# An antibody Fv against Sulfolobaceae ubiquitin

The starting design is an antibody Fv that sits across the strands of ubiquitin from Sulfolobaceae and reaches the neighboring loops, with both chains making contact. All structures and binding effects here are computed rather than measured, and they may be mistaken.

Target: MVKVILRGPLSNTFGQSIFLINDDNLISVLKNFDKFGLIIDQGKVKPGYIVLVNGKDSRLLDTVTLGDSDVVEIIPINHGG

Starting design: VH: QVQLQQSGPRLVRPSQTLSLTCAISGDSVSSTGYAWSWIRQSPSRGLEWLGRTYYNLQWFNEYAVSVKSRITVNPDTSRNQFTLQLNSVTPEDTALYYCARGGAYYPSIDFDYWGQGTLVTVSS VL: QSALTQPASVSGSPGQSITISCTGTSSEIASLFDVTWYQQHPDKAPKVLLYYVDKRASGVSSRFSGSKSGNTASLTISGLQAEDQADYHCSSDGLNDLFVFGGGTKLTVL

Folding the sequences together gives this model.
């Protein structure tokens, strides 16, 4: 199970702060709980979110296989412009 | 060295708002990567995390389910402090209240610095 | 009622080893159970001993160690000393709340 932590107001949006997801692909893990496409669009993280994998920005990582000890964090950010 | 100094009233009447302040020295309330929490302790319920505030490009709050309808945690960058407001208190809110620093994100050490504690009694 | 269960009290003699358990009693704490342990002396704030099950905080003696099996985490104190007499708390994250605490354990050193 991958632990997905929703930061800030996202816990209200999705009804809980943490999701336990049985998948090994980052986008598939995120799609599992993102039923309305608020975070993921067309297989990509939408603007306005930072996704951390074990504390590292996912955009700086190559292909990542996720497992039972992995933590994914989703941080909403406020974009100007 | 980080230090957290608490202040606020020790007696609050039922239905009123409990307000506490935590002044920070040795760090900034807006320091990225750290989060500033309120935690309380009572004989019947032990330790309870109530909520936190932290800064990352904007301010965020996260609150415990049991109090989220009544709680506000606010930063004050000009005084380098953060506050607890807990509305509509009852005698069940009687507790020793702590402020504490932790990490905003994984991995983190929660909680590495604590205030001295403020015993708040809710009684008519 | 806490979702983390600890024994109310444990006791040991100087030089012995003791273990304090912390059990997740709900599905929201199960297989991703990451435990922090705190020591609290009378009239003092808690201090972190261990985080992420078995990592010692800075300055914490190697006499303190942690482990996890299933939904039960354990704090072991070896070479028990008089100053170890304190309350011990565990915490973990939950599906709804970021931090959930156990009820605490009073350790008496006899």
């Amino acid at each position: 199970m991958v632990k997905v932590i929703l930061r800030g107001p996202l816990s209200n949006t999705f009804g809980q702060s943490i999701f336990l997801i049985n998948d090994d692909n980052l986008i598939s893990v995120l799609k599992n709980f993102d039923k309305f496409g608020l975070i993921i669009d067309q297989g990509k993280v939408k603007p306005g979110y930072i996704v951390l994998v074990n504390g590292k920005d996912s955009r700086l990582l190559d292909t990542v296989t996720l497992g039972d000890s992995d933590v994914v964090e989703i941080i909403p950010i406020n974009h100007g412009g | 060295q980080v230090q957290l100094q608490q202040s606020g009233p020790r007696l609050v009447r039922p239905s009123q708002t409990l307000s506490l302040t935590c002044a920070i020295s040795g760090d900034s309330v807006s320091s990225t990567g750290y989060a500033w929490s309120w935690i309380r302790q009572s004989p019947s319920r032990g330790l309870e995390w109530l909520g936190r505030t932290y800064y990352n490009l904007q301010w965020f709050n996260e609150y415990a389910v049991s109090v989220k309808s009544r709680i506000t945690v606010n930063p004050d960058t000009s005084r380098n402090q953060f506050t607890l407001q807990l509305n509509s208190v009852t005698p069940e809110d009687t507790a020793l209240y702590y402020c504490a620093r932790g990490g905003a994100y994984y991995p983190s050490i929660d909680f590495d610095y604590w205030g001295q504690g403020t015993l708040v009694t809710v009684s008519s | 009622q806490s979702a983390l269960t600890q024994p109310a009290s444990v006791s040991g003699s100087p030089g012995q080893s003791i273990t304090i358990s912390c059990t997740g009693t709900s599905s929201e704490i199960a297989s991703l159970f990451d435990v922090t342990w705190y020591q609290q002396h009378p009239d003092k704030a808690p201090k972190v001993l261990l985080y992420y099950v078995d990592k010692r905080a800075s300055g914490v003696s190697s006499r303190f160690s942690g482990s996890k099996s299933g939904n039960t985490a354990s704090l072991t104190i070896s070479g028990l000393q008089a100053e170890d007499q304190a309350d011990y708390h565990c915490s973990s994250d939950g599906l709804n709340d970021l931090f959930v605490f156990g009820g605490g354990t009073k350790l008496t050193v006899l």

The prefixes H: and L: mark the binder's heavy and light chains, and residues without a prefix belong to the target. Numbering is sequential along each chain and follows no antibody scheme.

In the heavy chain, H:F60 rests on G8, P9 and P76, while H:Y105 and H:Y106 cover the strand surface around E73. In the light chain, L:D34 and L:D93 form salt bridges with K3, and L:L95 pairs its backbone with S17 and I18. Each mutant is compared with the working design, the best so far, which is initially this starting Fv.

## CDR-H2 and CDR-L1 near the target's termini

Briefly, what does H:Q58L do to binding?

Prediction: No appreciable effect. H:Q58, in CDR-H2, lies against N78 and hydrogen-bonds to its backbone. Leucine cannot make that side-chain bond and only grazes N78, which suggests that the bond contributes little. The working design stays as it is.

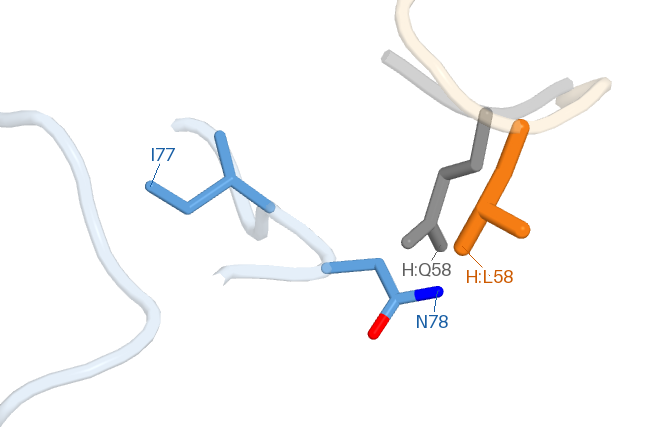
H:Q58L beside I77 and N78, with the old side chain in gray, the new one in orange and target residues in blue. Dashes in these pictures mark polar contacts in a single prediction; the discussion ignores those that don't recur across predictions.

Is there any binding benefit from L:L32D?

Prediction: None; it is a liability. L:L32, in CDR-L1, nestles against M1, K3 and L20 and makes a backbone hydrogen bond to K3. The aspartate mutant cannot be placed reliably, so its contacts are unknown. A short, charged side chain plausibly replaces leucine's nonpolar packing poorly.

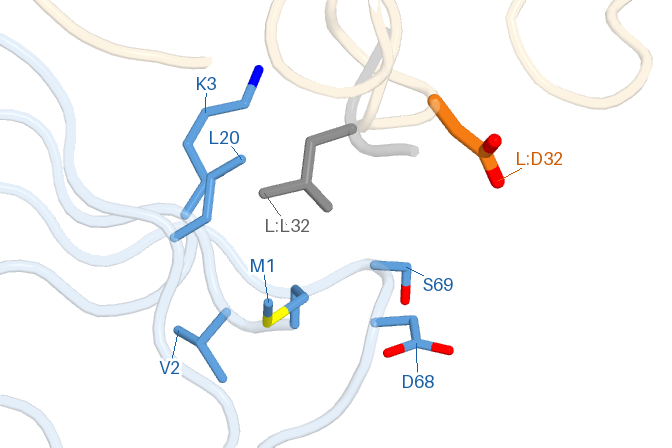
L:L32D overlaid on the earlier pose, with M1, K3, L20 and D68 nearby.

Is it true that H:Q58I with L:L32E would leave binding unaffected?

Prediction: No, binding would drop. These substitutions replace the glutamine beside N78 and the leucine beside M1, K3 and L20, and no dependable pose emerges. The aspartate result casts suspicion on an acid at L:32, although neither substitution is tested alone.

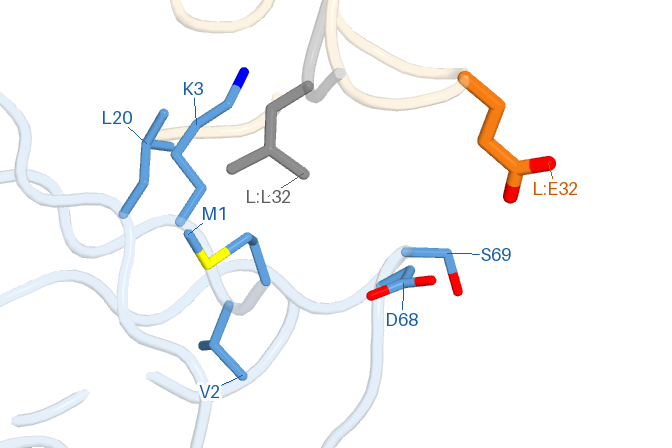
L:L32E superimposed on the earlier pose, near M1, K3, L20 and D68.

Is binding to the target diminished in the H:L57W mutant?

Prediction: No, it is about the same. H:L57, in CDR-H2, only brushes I77, whereas the larger tryptophan reaches I50. Elsewhere, H:K68 gains a hydrogen bond to N12 and L:L32 loses its packing against L20. The rearranged contacts bring no net advantage, and H:L57 stays.

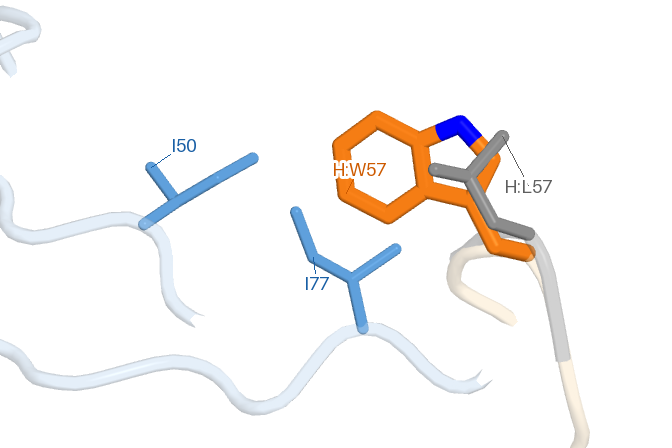
H:L57W with I50 and I77.

Would you call H:Q58Y a gain or a loss for binding?

Prediction: Seemingly neither; a wash. Tyrosine exchanges the N78 contacts for a hydrogen bond to the I77 backbone and packing against I77 and H79, while L:L32 again loses L20. With glutamine, leucine and tyrosine faring alike, H:58 appears tolerant. The glutamine remains.

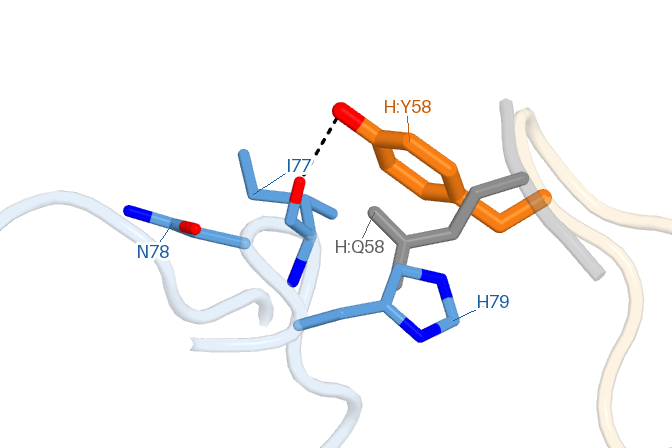
H:Q58Y with I77, N78 and H79.

## CDR-L3 and its heavy-chain partners

If I introduce H:L57I and L:L95I, does binding go down?

Prediction: No, it holds steady. H:I57 skims I50 and I77, where leucine skims I77. In CDR-L3, L:L95 has backbone hydrogen bonds with S17 and I18 and leans on I18 and L20, but isoleucine lies against Q16 instead. H:K68 gains a bond to N12, and L:L32 loses L20. The contacts do not readily explain why these losses cost so little. Neither substitution is kept.

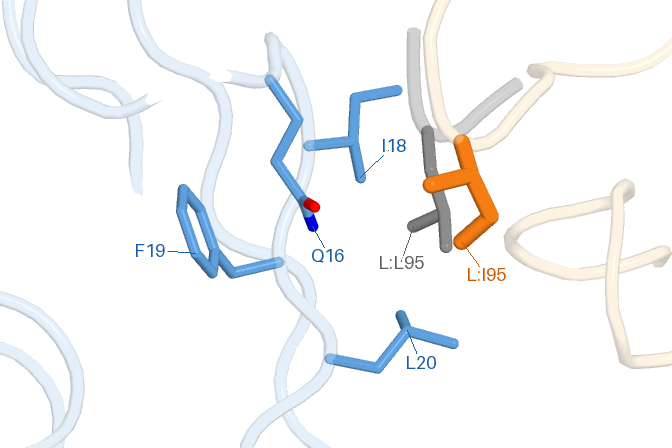
L:L95I with Q16, I18, F19 and L20.

In brief, how do H:P107A and L:L95I together affect binding?

Prediction: They impair it. H:P107, in CDR-H3, has only a glancing contact with G55, while L:L95 pairs with S17 and I18. The mutant's pose is too uncertain to describe. Since L:L95I is tolerated in the previous pairing, losing proline's restraint on the loop is a plausible cause, though it is not isolated.

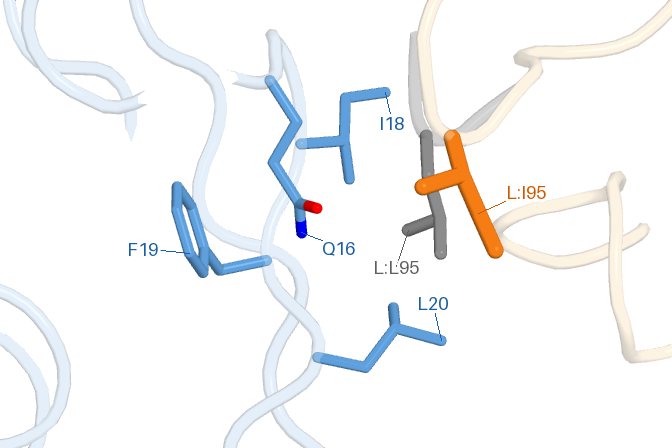
L:L95I overlaid on the earlier pose, beside Q16, I18, F19 and L20.

Does L:G94S bring any binding benefit?

Prediction: Yes, a large one. Both glycine and serine at this CDR-L3 position merely graze I18, so the contacts do not explain the gain. Serine allows fewer backbone conformations and may steady the loop between L:D93 and L:L95, which both engage the target. L:G94S joins the working design.

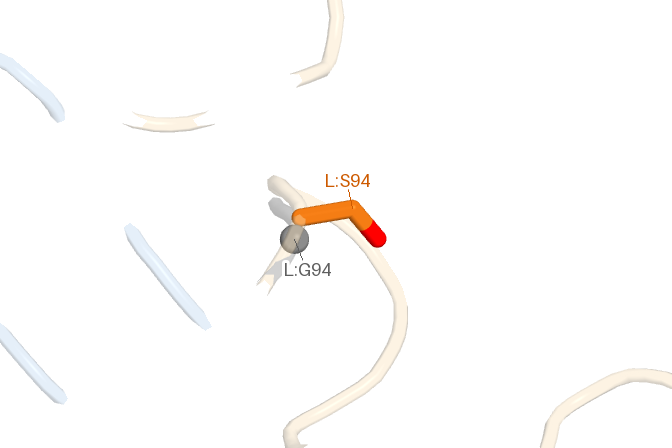
L:G94S, with no target residue close enough to be drawn.

## The strand surface and K3

Is it true that H:Q58N with H:Y106S would leave binding unchanged?

Prediction: No, binding would fall sharply. In CDR-H3, H:Y106 covers N54 and V71. Serine keeps the backbone hydrogen bond to E73 but gives up that packing. H:N58 meets G81 in place of glutamine's bond to N78, and L:N96 loses its backbone bond to S17. Given the tolerance seen at H:58, the missing ring is the likelier cause, but the two effects cannot be separated.

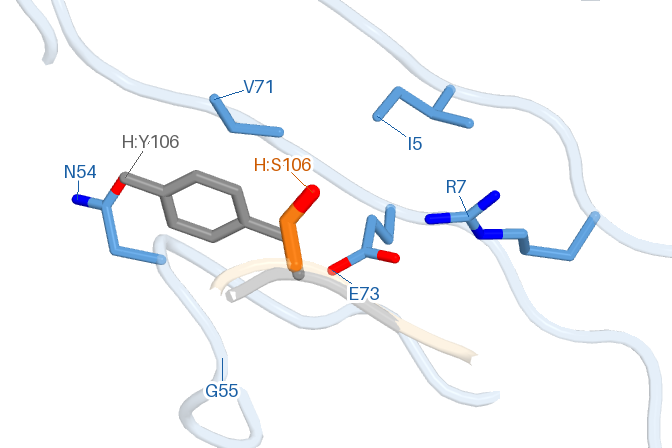
H:Y106S with target residues including N54, V71 and E73.

Is binding diminished in the mutant carrying H:N56Y and L:F33D?

Prediction: No; it is enhanced. In CDR-H2, H:N56 scarcely reaches I75, whereas tyrosine settles against it, a reasonable match of ring and nonpolar side chain. In CDR-L1, L:F33 lies against K3, while aspartate only brushes S69.

Other contacts shift too. H:Q58 gains packing with I77 and H:F60 with I75, H:Y105 moves from R7 and I75 to L52, and L:L95 loses L20. Better coverage around I75 may help, but neither substitution can take the credit alone. Both enter the working design.

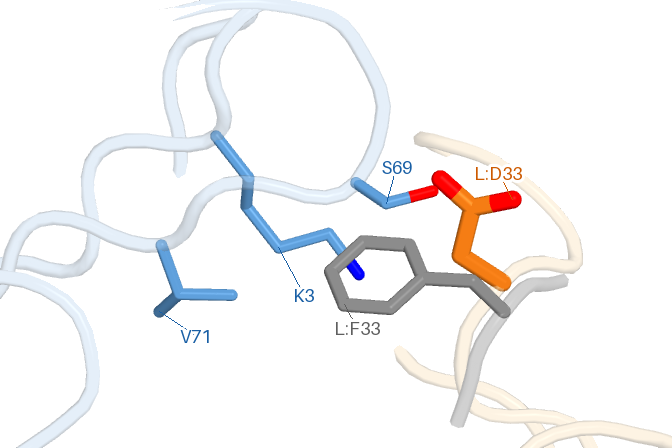
L:F33D with K3, S69 and V71.

In your view, is H:N61T with L:D93Q a gain or a loss for binding?

Prediction: Apparently neither. H:61, in CDR-H2, stays at the fringe of G8. In CDR-L3, glutamine replaces the salt bridge to K3 with a hydrogen bond and keeps the packing against I18, while L:S31 also gains a bond to K3. Neutral partners may therefore stand in for this charge pair. The working design is unchanged.

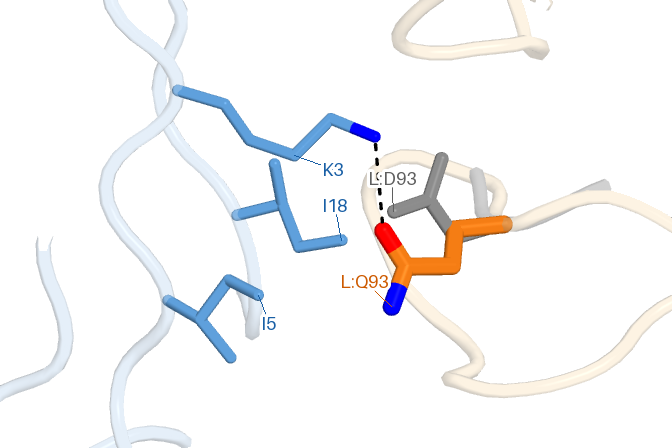
L:D93Q with K3, I5 and I18.

## CDR-H2 around I75

So if I introduce H:F60Q, does binding go down?

Prediction: Yes, it drops steeply. The H:F60 ring spans G8, P9, I75 and P76. Glutamine holds no stable contact with the target, and the binder's pose shifts. This largely nonpolar patch seems to need a broad hydrophobic partner, which a flexible amide cannot supply.

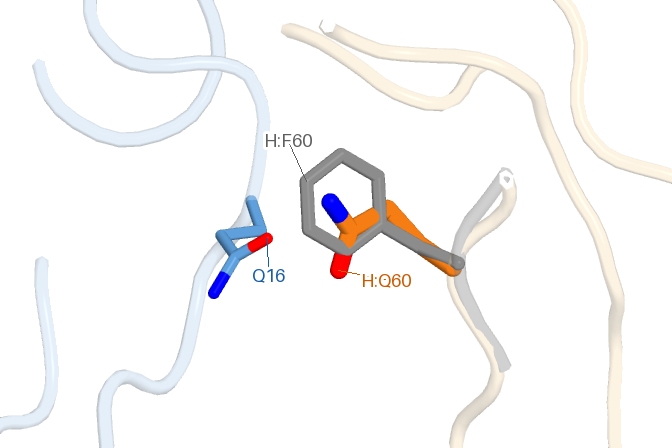
H:F60Q near Q16, with the earlier binder overlaid on the new pose.

Briefly, what does H:Y56W do to binding?

Prediction: It impairs it severely. H:Y56 rests on I75, whereas the tryptophan mutant has no trustworthy placement. The larger double ring may not fit the space that accepts tyrosine, though there are no reliable contacts to confirm this. Tyrosine stays.

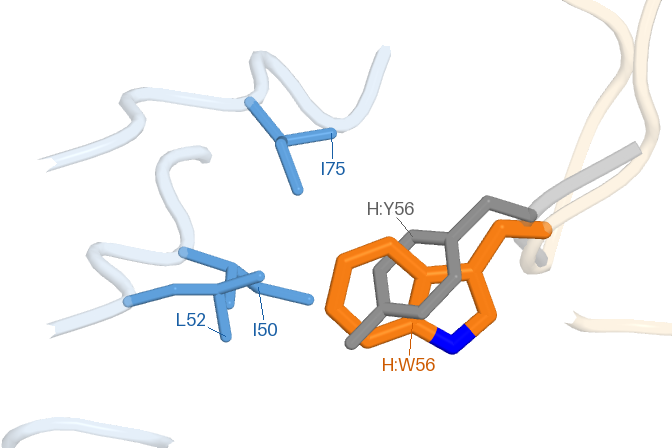
H:Y56W with I50, L52 and I75.

## Around I18 and R7

Is there any binding benefit from L:A30V?

Prediction: None; binding weakens. L:A30, in CDR-L1, sits against L20, and valine touches both L20 and I18. The added contact does not account for the loss. One possibility is that the branched side chain crowds the site or strains the loop.

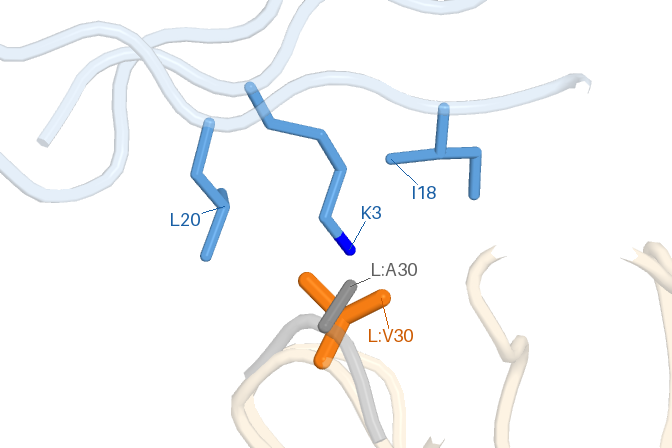
L:A30V with K3, I18 and L20.

Is it true that H:A104L with L:N96K would leave binding unaffected?

Prediction: No, binding would drop greatly. H:A104, in CDR-H3, lightly touches R7 and E73. Leucine presses against R7 and makes a backbone hydrogen bond to it, while H:Y106 loses its bond to E73. In CDR-L3, lysine preserves the backbone bond to S17. Extra bulk may displace CDR-H3, but the added positive charge could also contribute. Neither substitution is kept.

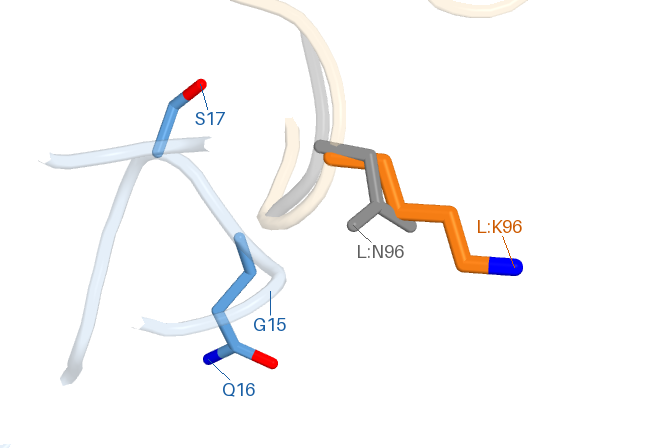
L:N96K with G15, Q16 and S17.

Is binding to the target diminished in the H:R52K mutant?

Prediction: No; it is enhanced. H:R52, in CDR-H2, places a positive charge near the positive R7, and so does lysine. Because the like charges remain close, the contacts leave the gain unexplained, although lysine's smaller charged group may be easier to accommodate. H:R52K is carried forward.

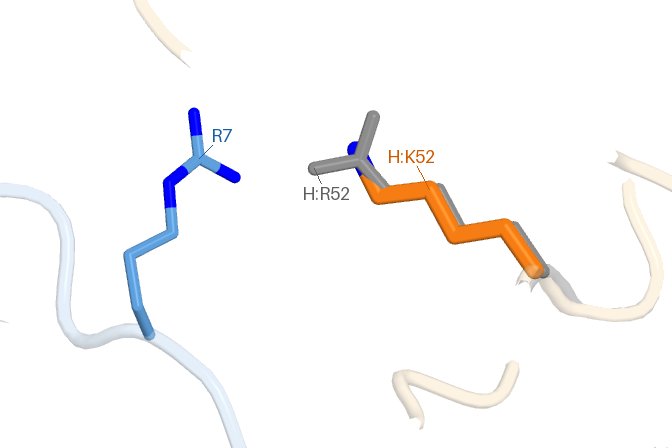
H:R52K with R7.

## The whole interface

The best design carries H:R52K, H:N56Y, L:F33D and L:G94S. It is predicted to bind far better than the start, and its interface is modelled with confidence.

Final design: VH: QVQLQQSGPRLVRPSQTLSLTCAISGDSVSSTGYAWSWIRQSPSRGLEWLGKTYYYLQWFNEYAVSVKSRITVNPDTSRNQFTLQLNSVTPEDTALYYCARGGAYYPSIDFDYWGQGTLVTVSS VL: QSALTQPASVSGSPGQSITISCTGTSSEIASLDDVTWYQQHPDKAPKVLLYYVDKRASGVSSRFSGSKSGNTASLTISGLQAEDQADYHCSSDSLNDLFVFGGGTKLTVL

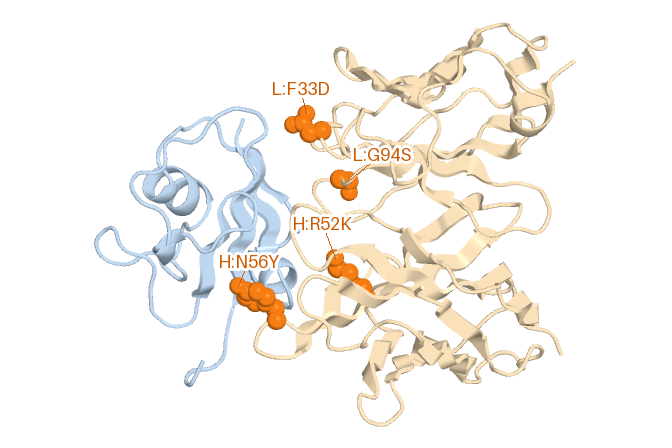
The whole final complex, with the target in pale blue, the binder in pale orange and side chains that differ from the start as orange spheres.

The predictions favor aromatic packing from the heavy chain. The clearest case is phenylalanine at H:60, over G8, P9, I75 and P76. Paired substitutions also support tyrosine at H:56 against I75, and tyrosine at H:106 against N54 and V71, with its backbone bonded to E73. Near R7, lysine is preferred to arginine at H:52, and H:E62 supplies a salt bridge.

In the light chain, the favored design offers K3 polar partners in L:D93 and L:S31, and meets S17 and I18 with the CDR-L3 backbone. Serine is strongly preferred to glycine at L:94 despite its slight contact.

The predictions leave some freedom at H:57 and H:58. They argue against an acid at L:32, glutamine at H:60, tryptophan at H:56 and valine at L:30. On the weaker evidence of paired substitutions, they also favor keeping H:A104 small and leaving H:P107 and L:N96 in place.